# Mutations in a minibinder designed against tRNA (cytidine(56)-2'-O)-methyltransferase

The target was tRNA (cytidine(56)-2'-O)-methyltransferase.

Target sequence: MSIEILRLGHRLHRDYRITTHCGLVARAFGATKMYYSGFEDDKITLNLHKVNDSWGGNFEVQYLKNWRSFLKQSKLDGSFIILCTMYGENLPDVEQEIKSIKNNSNIIIVIGSEKIPSDLLHLSTLNVAISNQPHSEVAALAIILDRIFSGKQLSIQFDKARLKIVPKKQGKKVIYDL

Starting binder sequence: GNDYFSDEEYELILEDFYEWWQEEVGDDRANLRRLFREFFAIYREALAQRGLPINDDEFDRLSDEAYEMFLRFIQ

Predicted structure:
């Protein structure tokens, strides 16, 4: 079973960094794919592809023109749709439910840039708040992934990495050209 | 919306400009139409990437239409 994310509302001028960071966080912390919607932006796919080339793995990025039909079909196919919103149920209260679902179903975690369309609040299978305080969608994504994977994602290794960090208490060590 | 962008896409475009204008330029109304037109060029490029390139006259018309939407957006 896999965890995928969908970032809504990508804007060409202001969102290059935030959408890219969501992809990097998703990849690093155990998700297998990022879908994004709004405006198509090839720079996002190219950046994540470069990360795969150097750091390994096969994390996928895909633009969705019609995210509503995608989520409706995914739900019919048995995927569980989690919407991250400060109005949802608090993560600690639903964490065990989500972990149980992960064992049996693919999960799509939906995050947005600005406004959550009102129909999405009802299309999701479960709305989850990562705190009721305003903060960053990147932080919300990192925290929900950490709770779902119980911290095991922090030790993930990627196949075909050309760069590898050797952990050091002090200083740094990188192995190149693996 | 129109043949180029949907209503939801226009909302994203207007938010994109509004946030940039407020945060990076300040509330400078003296140059607003020119700044919007210069900004809108990135979305002209997006149309070309979709296989819908537009000429300068079409761009001027589309930019003016979007600018009028922006003026209503910030009322």
């Amino acid at each position: 079973m896999s965890i995928e994310i969908l970032r809504l509302g990508h804007r060409l001028h202001r969102d290059y960094r935030i959408t890219t960071h969501c992809g990097l966080v998703a990849r690093a912390f155990g998700a297998t794919k990022m879908y994004y919607s709004g405006f198509e932006d090839d720079k996002i796919t190219l950046n994540l592809h470069k990360v795969n080339d150097s750091w390994g793995g096969n994390f996928e990025v895909q633009y969705l023109k019609n995210w509503r039909s995608f989520l409706k079909q995914s739900k019919l196919d048995g995927s569980f749709i989690i919407l991250c919103t400060m109005y949802g149920e608090n993560l600690p209260d639903v964490e065990q439910e989500i972990k149980s679902i992960k064992n049996n179903s693919n999960i799509i975690i939906v995050i947005g840039s600005e406004k959550i369309p009102s129909d999405l609040l009802h299309l999701s299978t479960l709305n989850v708040a990562i705190s009721n305080q305003p903060h960053s969608e990147v932080a919300a994504l990192a925290i929900i992934l950490d709770r779902i994977f119980s911290g095991k994602q922090l030790s993930i290794q990627f196949d075909k990495a050309r760069l590898k960090i050797v952990p050091k208490k002090q200083g740094k060590k990188v192995i190149y050209d693996l | 919306g129109n043949d180029y962008f949907s209503d939801e896409e226009y909302e994203l475009i207007l938010e994109d400009f509004y946030e940039w204008w407020q945060e990076e330029v300040g509330d400078d109304r003296a140059n607003l139409r020119r700044l919007f037109r210069e900004f809108f060029a990135i979305y002209r490029e997006a149309l070309a990437q979709r296989g819908l390139p537009i000429n300068d006259d079409e761009f001027d018309r589309l930019s003016d239409e979007a600018y009028e939407m922006f003026l209503r957006f910030i009322q």

All structures and binding outcomes described here were computed, and none was measured.

## Along the target's Arg11–Arg14 loop

In step 1, mutating glutamate 19 to aspartate, tryptophan 20 to tyrosine and isoleucine 42 to leucine in the binder was expected to raise affinity for the target. On the binder's first helix, Asp19 kept the salt bridges to target Arg11 and Arg14, and Tyr20 lay against target His13 as the tryptophan had. On the second helix, Leu42 still touched target Leu12 and now also reached His13. Elsewhere, binder Glu24 gained packing and a hydrogen bond with His13, and binder Asp16 gained a hydrogen bond to the backbone of target Leu12. A closer fit around His13 may explain the gain, although this step isolated no single mutation. All three were carried forward.

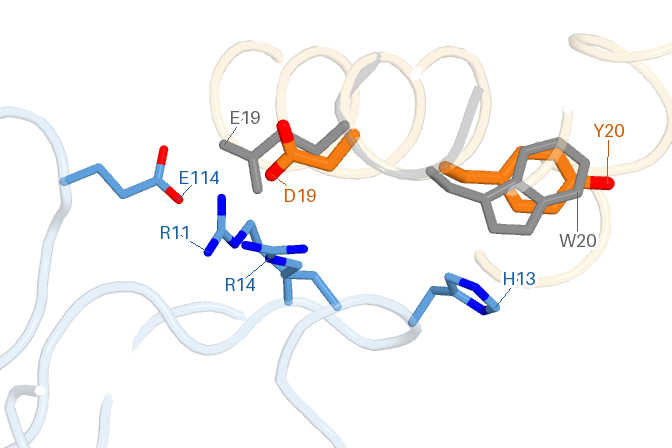
Glutamate 19 to aspartate and tryptophan 20 to tyrosine, with old side chains in gray, new ones in orange, and target Arg11, His13, Arg14 and Glu114 in blue. Each close-up shows one of several predicted models, with close polar atoms joined by dashes; the text goes by what most predictions agree on, which may be fewer bonds.

Step 2 changed glutamate 8 to isoleucine, glutamate 15 to aspartate and aspartate 16 to glutamine, giving a variant predicted to bind far more weakly than the best design so far. Binder Glu8 and Glu15 had formed salt bridges with target Arg68 and Arg11, respectively, while Asp16 had hydrogen-bonded to the backbone of target Leu12, His13 and Arg14. The variant could not be placed reliably on the target and was discarded. Removing negative charge opposite this arginine-rich surface was a plausible cause.

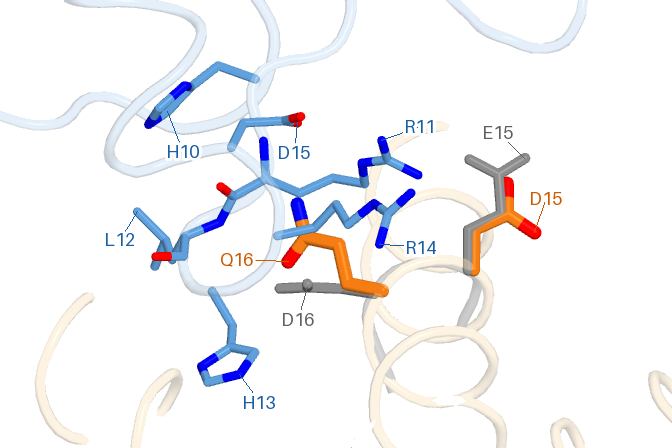
Aspartate 16 to glutamine and glutamate 15 to aspartate, overlaid on the earlier design's pose beside target residues His10 to Asp15.

Relative to the best design so far, phenylalanine 39 to tryptophan in step 3 made the design a poorer binder in the prediction. Binder Phe39 had rested against target His13, and the tryptophan kept that contact while adding hydrogen bonds to it. A salt bridge also appeared between binder Glu11 and target Lys115. However, His13 lost its packing with binder Tyr20 and its hydrogen bond with binder Glu24, suggesting that the larger ring gained contacts at its neighbors' expense. Phenylalanine was retained.

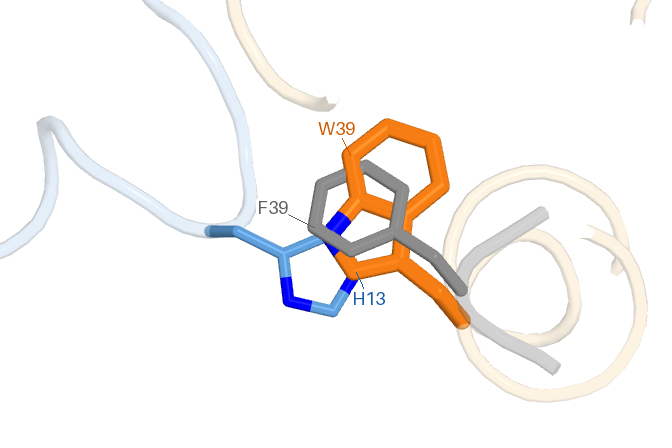
Binder phenylalanine 39 to tryptophan, beside target His13.

## Where the two binder helices meet the target loops

In step 4, mutating tyrosine 43 to tryptophan was expected to lower affinity greatly. Binder Tyr43, on the second helix, had packed against target Leu12 and Phe39 and hydrogen-bonded to the backbone of that leucine. No dependable complex emerged with tryptophan, whose bulkier ring lacks a hydroxyl and probably could not reproduce this combination of fit and bonding. The tyrosine stayed.

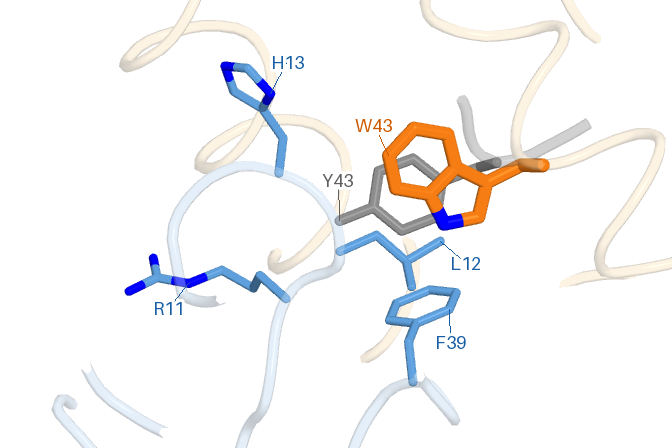
Tyrosine 43 to tryptophan, with target Arg11, Leu12, His13 and Phe39.

Step 5 combined phenylalanine 5 to leucine, glutamate 24 to aspartate and tyrosine 43 to phenylalanine, and the variant was computed to be a much weaker binder. Its position on the target was uncertain, so only the earlier contacts offered clues. Leucine removed an aromatic ring that had touched target Phe39, aspartate shortened the side chain that had reached target His13, and phenylalanine lacked the hydroxyl for bonding to the target backbone. Any of these could have contributed, and none was kept.

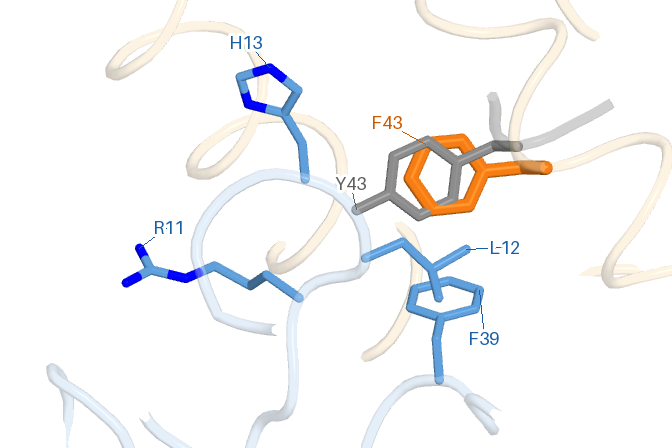
Tyrosine 43 to phenylalanine, with target Arg11, Leu12, His13 and Phe39.

In step 6, leucine 12 to methionine, aspartate 16 to glutamine and phenylalanine 39 to asparagine made a far poorer predicted binder than the best design so far. Binder Leu12 had nestled against target Gly9, Arg11, Gly38 and Phe39, while binder Asp16 and Phe39 had both touched target His13. The mutations thus altered nonpolar packing and a partner of the target backbone at once. With no trustworthy bound structure, the effects could not be separated, and the variant was dropped.

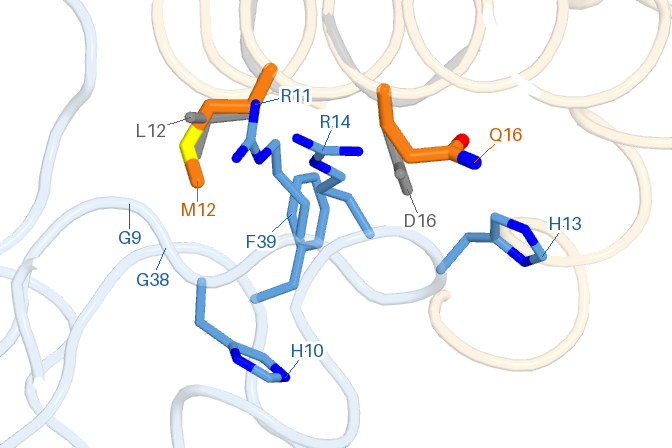
Leucine 12 to methionine and aspartate 16 to glutamine, overlaid on the earlier pose near target Gly9, Arg11, His13, Arg14, Gly38 and Phe39.

In step 7, mutating aspartate 16 to threonine, leucine 42 to valine and tyrosine 43 to leucine was expected to reduce affinity sharply. The original binder residues had all contacted the target loop at Leu12 or His13, with Asp16 and Tyr43 hydrogen-bonding to its backbone. Threonine has no charge, valine has less reach, and a leucine side chain cannot hydrogen-bond, so the hold on this loop probably loosened. No clear binding mode was found, and the mutations were rejected.

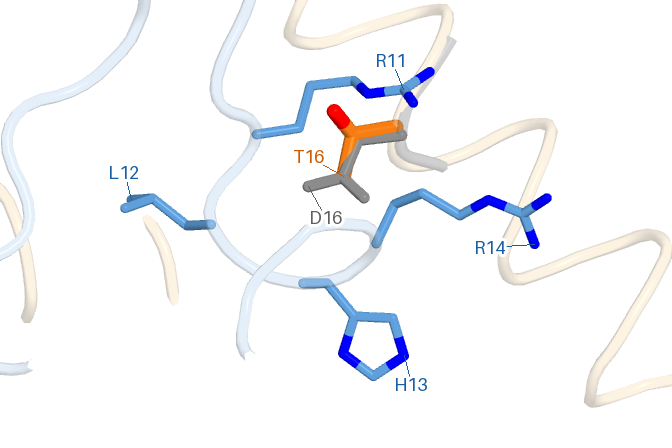
Aspartate 16 to threonine, overlaid on the earlier pose with target Arg11, Leu12, His13 and Arg14.

Step 8 changed only aspartate 16 to asparagine, and this variant was modelled as a far weaker binder. Although the two side chains are nearly the same size, the complex could no longer be predicted with confidence. Aspartate's charged oxygens are well suited to accepting hydrogen bonds from consecutive backbone NH groups, such as those of target Leu12, His13 and Arg14. Asparagine loses the charge and swaps an acceptor for a donor, so the result suggested that the carboxylate itself mattered. Asp16 was retained.

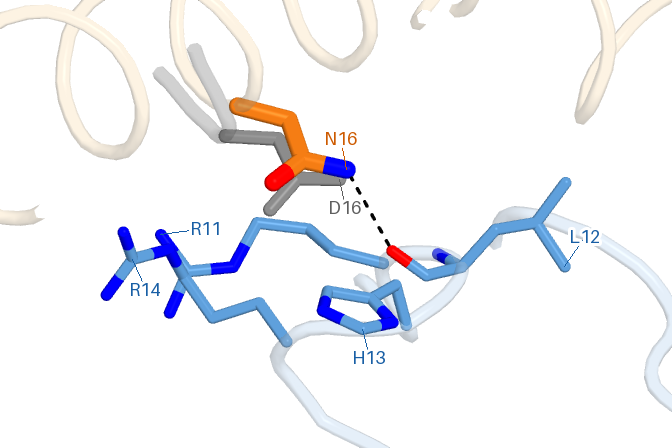
Aspartate 16 to asparagine, with target Arg11, Leu12, His13 and Arg14.

Relative to the best design so far, aspartate 19 to glutamate in step 9 made a roughly equivalent binder in the prediction. Either acid formed salt bridges with target Arg11 and Arg14 while lying near the like-charged target Glu114. An added salt bridge from binder Glu11 to target Lys115 brought no evident benefit. Because this mutation reversed part of step 1, that earlier gain probably came from binder Tyr20, Leu42 or both. Asp19 remained in the design.

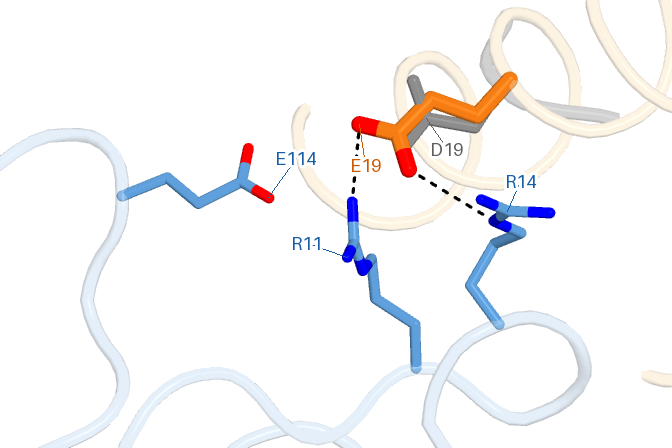
Aspartate 19 to glutamate, with target Arg11, Arg14 and Glu114.

## Around target Phe39

In step 10, mutating glutamate 9 to isoleucine, leucine 12 to threonine and glutamate 15 to glutamine was expected to lower affinity greatly. Binder Glu9 and Leu12 had both leaned on target Phe39, and Glu15 had paired with target Arg11. The smaller, more polar threonine may have filled the leucine's space poorly, and neutral glutamine could not preserve the salt bridge. The variant had no convincing placement and was set aside.

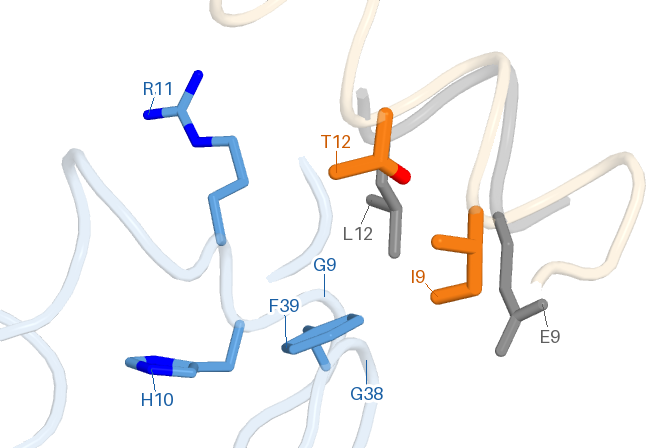
Leucine 12 to threonine and glutamate 9 to isoleucine, with target Gly9, His10, Arg11, Gly38 and Phe39.

Step 11 changed leucine 12 to aspartate alone, yielding a variant predicted to be a much weaker binder. The leucine had covered a patch that included target Gly9, Gly38 and Phe39, where glycines allow a nonpolar side chain to approach the backbone closely. Burying a carboxylate there would probably sacrifice packing and be costly to dehydrate, even with target Arg11 nearby. No reliable complex was obtained, and leucine was kept.

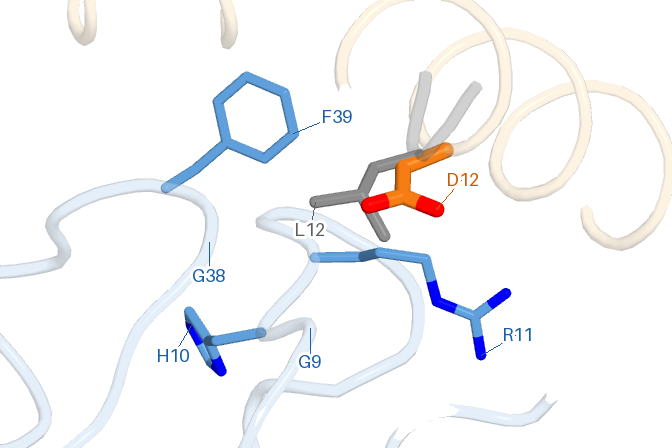
Binder leucine 12 to aspartate, with target Gly9, His10, Arg11, Gly38 and Phe39.

Relative to the best design so far, arginine 50 to histidine in step 12 made a better predicted binder. Binder Arg50, on the second helix, had only grazed target Phe39. His50 instead packed against target Glu40 and Asp42 and hydrogen-bonded to Asp42, while binder Leu47 came into contact with target Phe39. The compact polar ring apparently suited this acidic edge better than the long, flexible arginine, despite the latter's positive charge. His50 was carried forward.

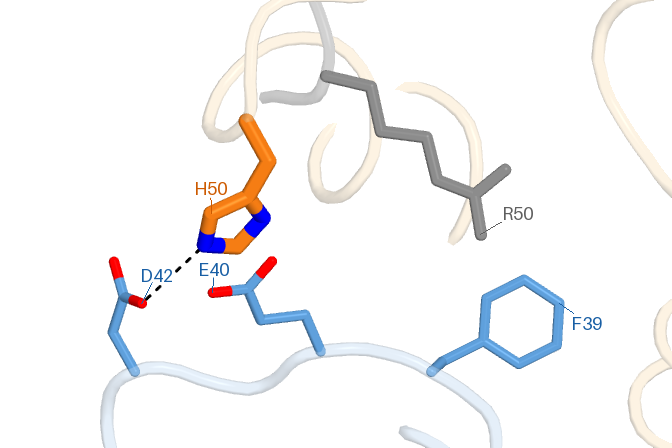
Arginine 50 to histidine, with target Phe39, Glu40 and Asp42.

In step 13, mutating leucine 12 to phenylalanine, tyrosine 20 to methionine and glutamate 24 to aspartate was expected to weaken binding severely. Binder Leu12 had fitted against target Gly9, Arg11 and Phe39, where a rigid ring may have been too large. The other mutations removed an aromatic neighbor of target His13 and shortened its hydrogen-bonding partner. The bound arrangement was left in doubt, no single cause could be assigned, and the variant was discarded.

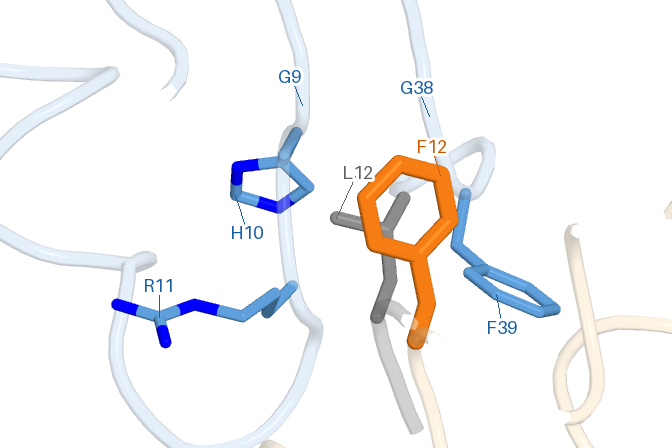
Binder leucine 12 to phenylalanine, with target Gly9, His10, Arg11, Gly38 and Phe39.

Step 14 changed histidine 50 to valine, and the variant was computed to bind far more weakly than the best design so far. Valine only brushed target Glu40 and lost both the packing and the hydrogen bond with target Asp42. Binder Leu47 also parted from target Phe39. The contacts gained in step 12 thus disappeared, supporting the inference that this position benefited from histidine's shape and polarity. His50 stayed.

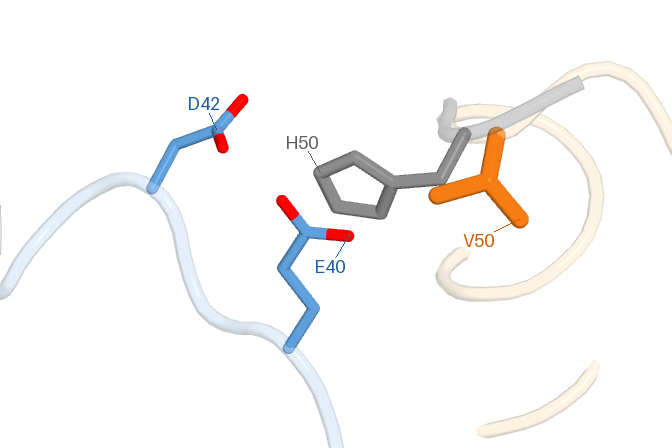
Histidine 50 to valine, with target Glu40 and Asp42.

In step 15, glutamate 9 to methionine, tyrosine 43 to glutamate and histidine 50 to leucine made a far poorer binder in the prediction. Previously, binder Glu9 had touched target Phe39 and paired with Lys65, Tyr43 had bonded to the target's Leu12 backbone, and His50 had engaged target Asp42. The binder now sat differently: Glu43 formed a salt bridge with target Arg17 and a hydrogen bond with target His21, Leu50 lay against target His21 and Val138, and Met9 scarcely reached target His21 and Leu24. These contacts apparently did not compensate for the original ones, and the variant was not adopted.

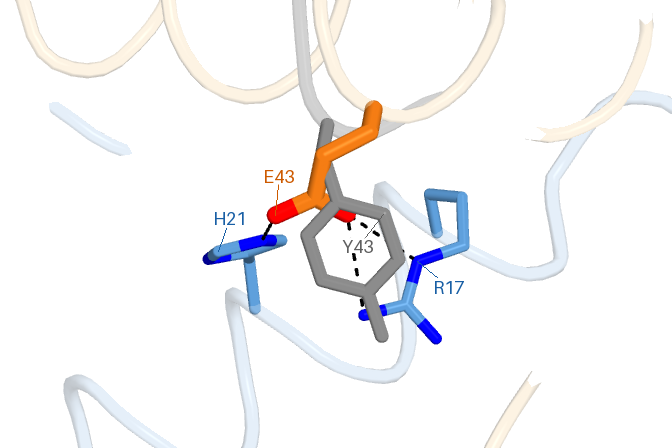
Tyrosine 43 to glutamate, with the old binder overlaid on the new pose beside target Arg17 and His21.

In step 16, mutating glutamate 9 to valine, leucine 12 to aspartate and leucine 47 to valine was expected to lower affinity steeply. All three binder residues had touched target Phe39, and Glu9 had also supplied the salt bridge to target Lys65. The variant could not be positioned with any certainty and was dropped. Aspartate at position 12 had produced a similar result alone in step 11, so the effect of the valines remained unknown.

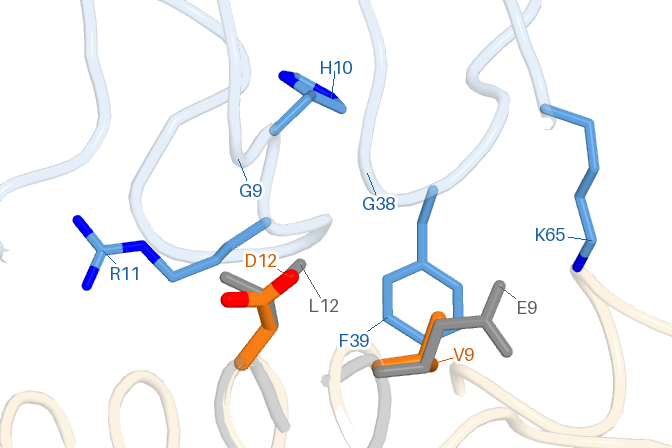
Leucine 12 to aspartate and glutamate 9 to valine, overlaid on the earlier pose near target Gly9, Arg11, Gly38, Phe39 and Lys65.

## The interface as a whole

The best design overall came from step 12 and was predicted to bind far better than the starting design, with a confidently modelled interface. It carried glutamate 19 to aspartate, tryptophan 20 to tyrosine, isoleucine 42 to leucine and arginine 50 to histidine.

Final binder sequence: GNDYFSDEEYELILEDFYDYWQEEVGDDRANLRRLFREFFALYREALAQHGLPINDDEFDRLSDEAYEMFLRFIQ

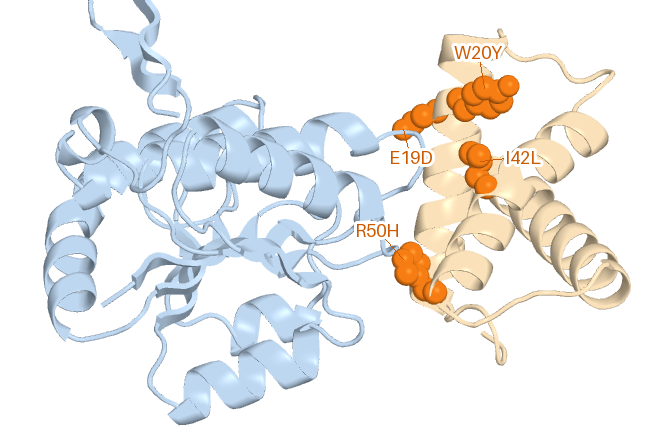
The whole final complex, with the target in pale blue, the binder in pale orange and side chains that differ from the start as orange spheres.

The predictions favored a binder that hydrogen-bonded to the backbone of the target's Leu12–Arg14 stretch while packing around target His13 and Phe39. Single mutations gave the clearest support for a nonpolar leucine at binder position 12, a charged aspartate at 16, a tyrosine offering both ring and hydroxyl at 43, and a histidine at 50 facing target Asp42. Binder Tyr20, Glu24, Phe39 and Leu42 formed the preferred surroundings for target His13, although only Phe39 was tested alone. Acidic residues at binder positions 8, 9, 15, 19 and 23 complemented the target's arginines and Lys65, and position 19 accepted either acid.

The predictions disfavored a negative charge at binder position 12, a neutral amide at 16, tryptophan at 39 or 43, and a short nonpolar side chain at 50.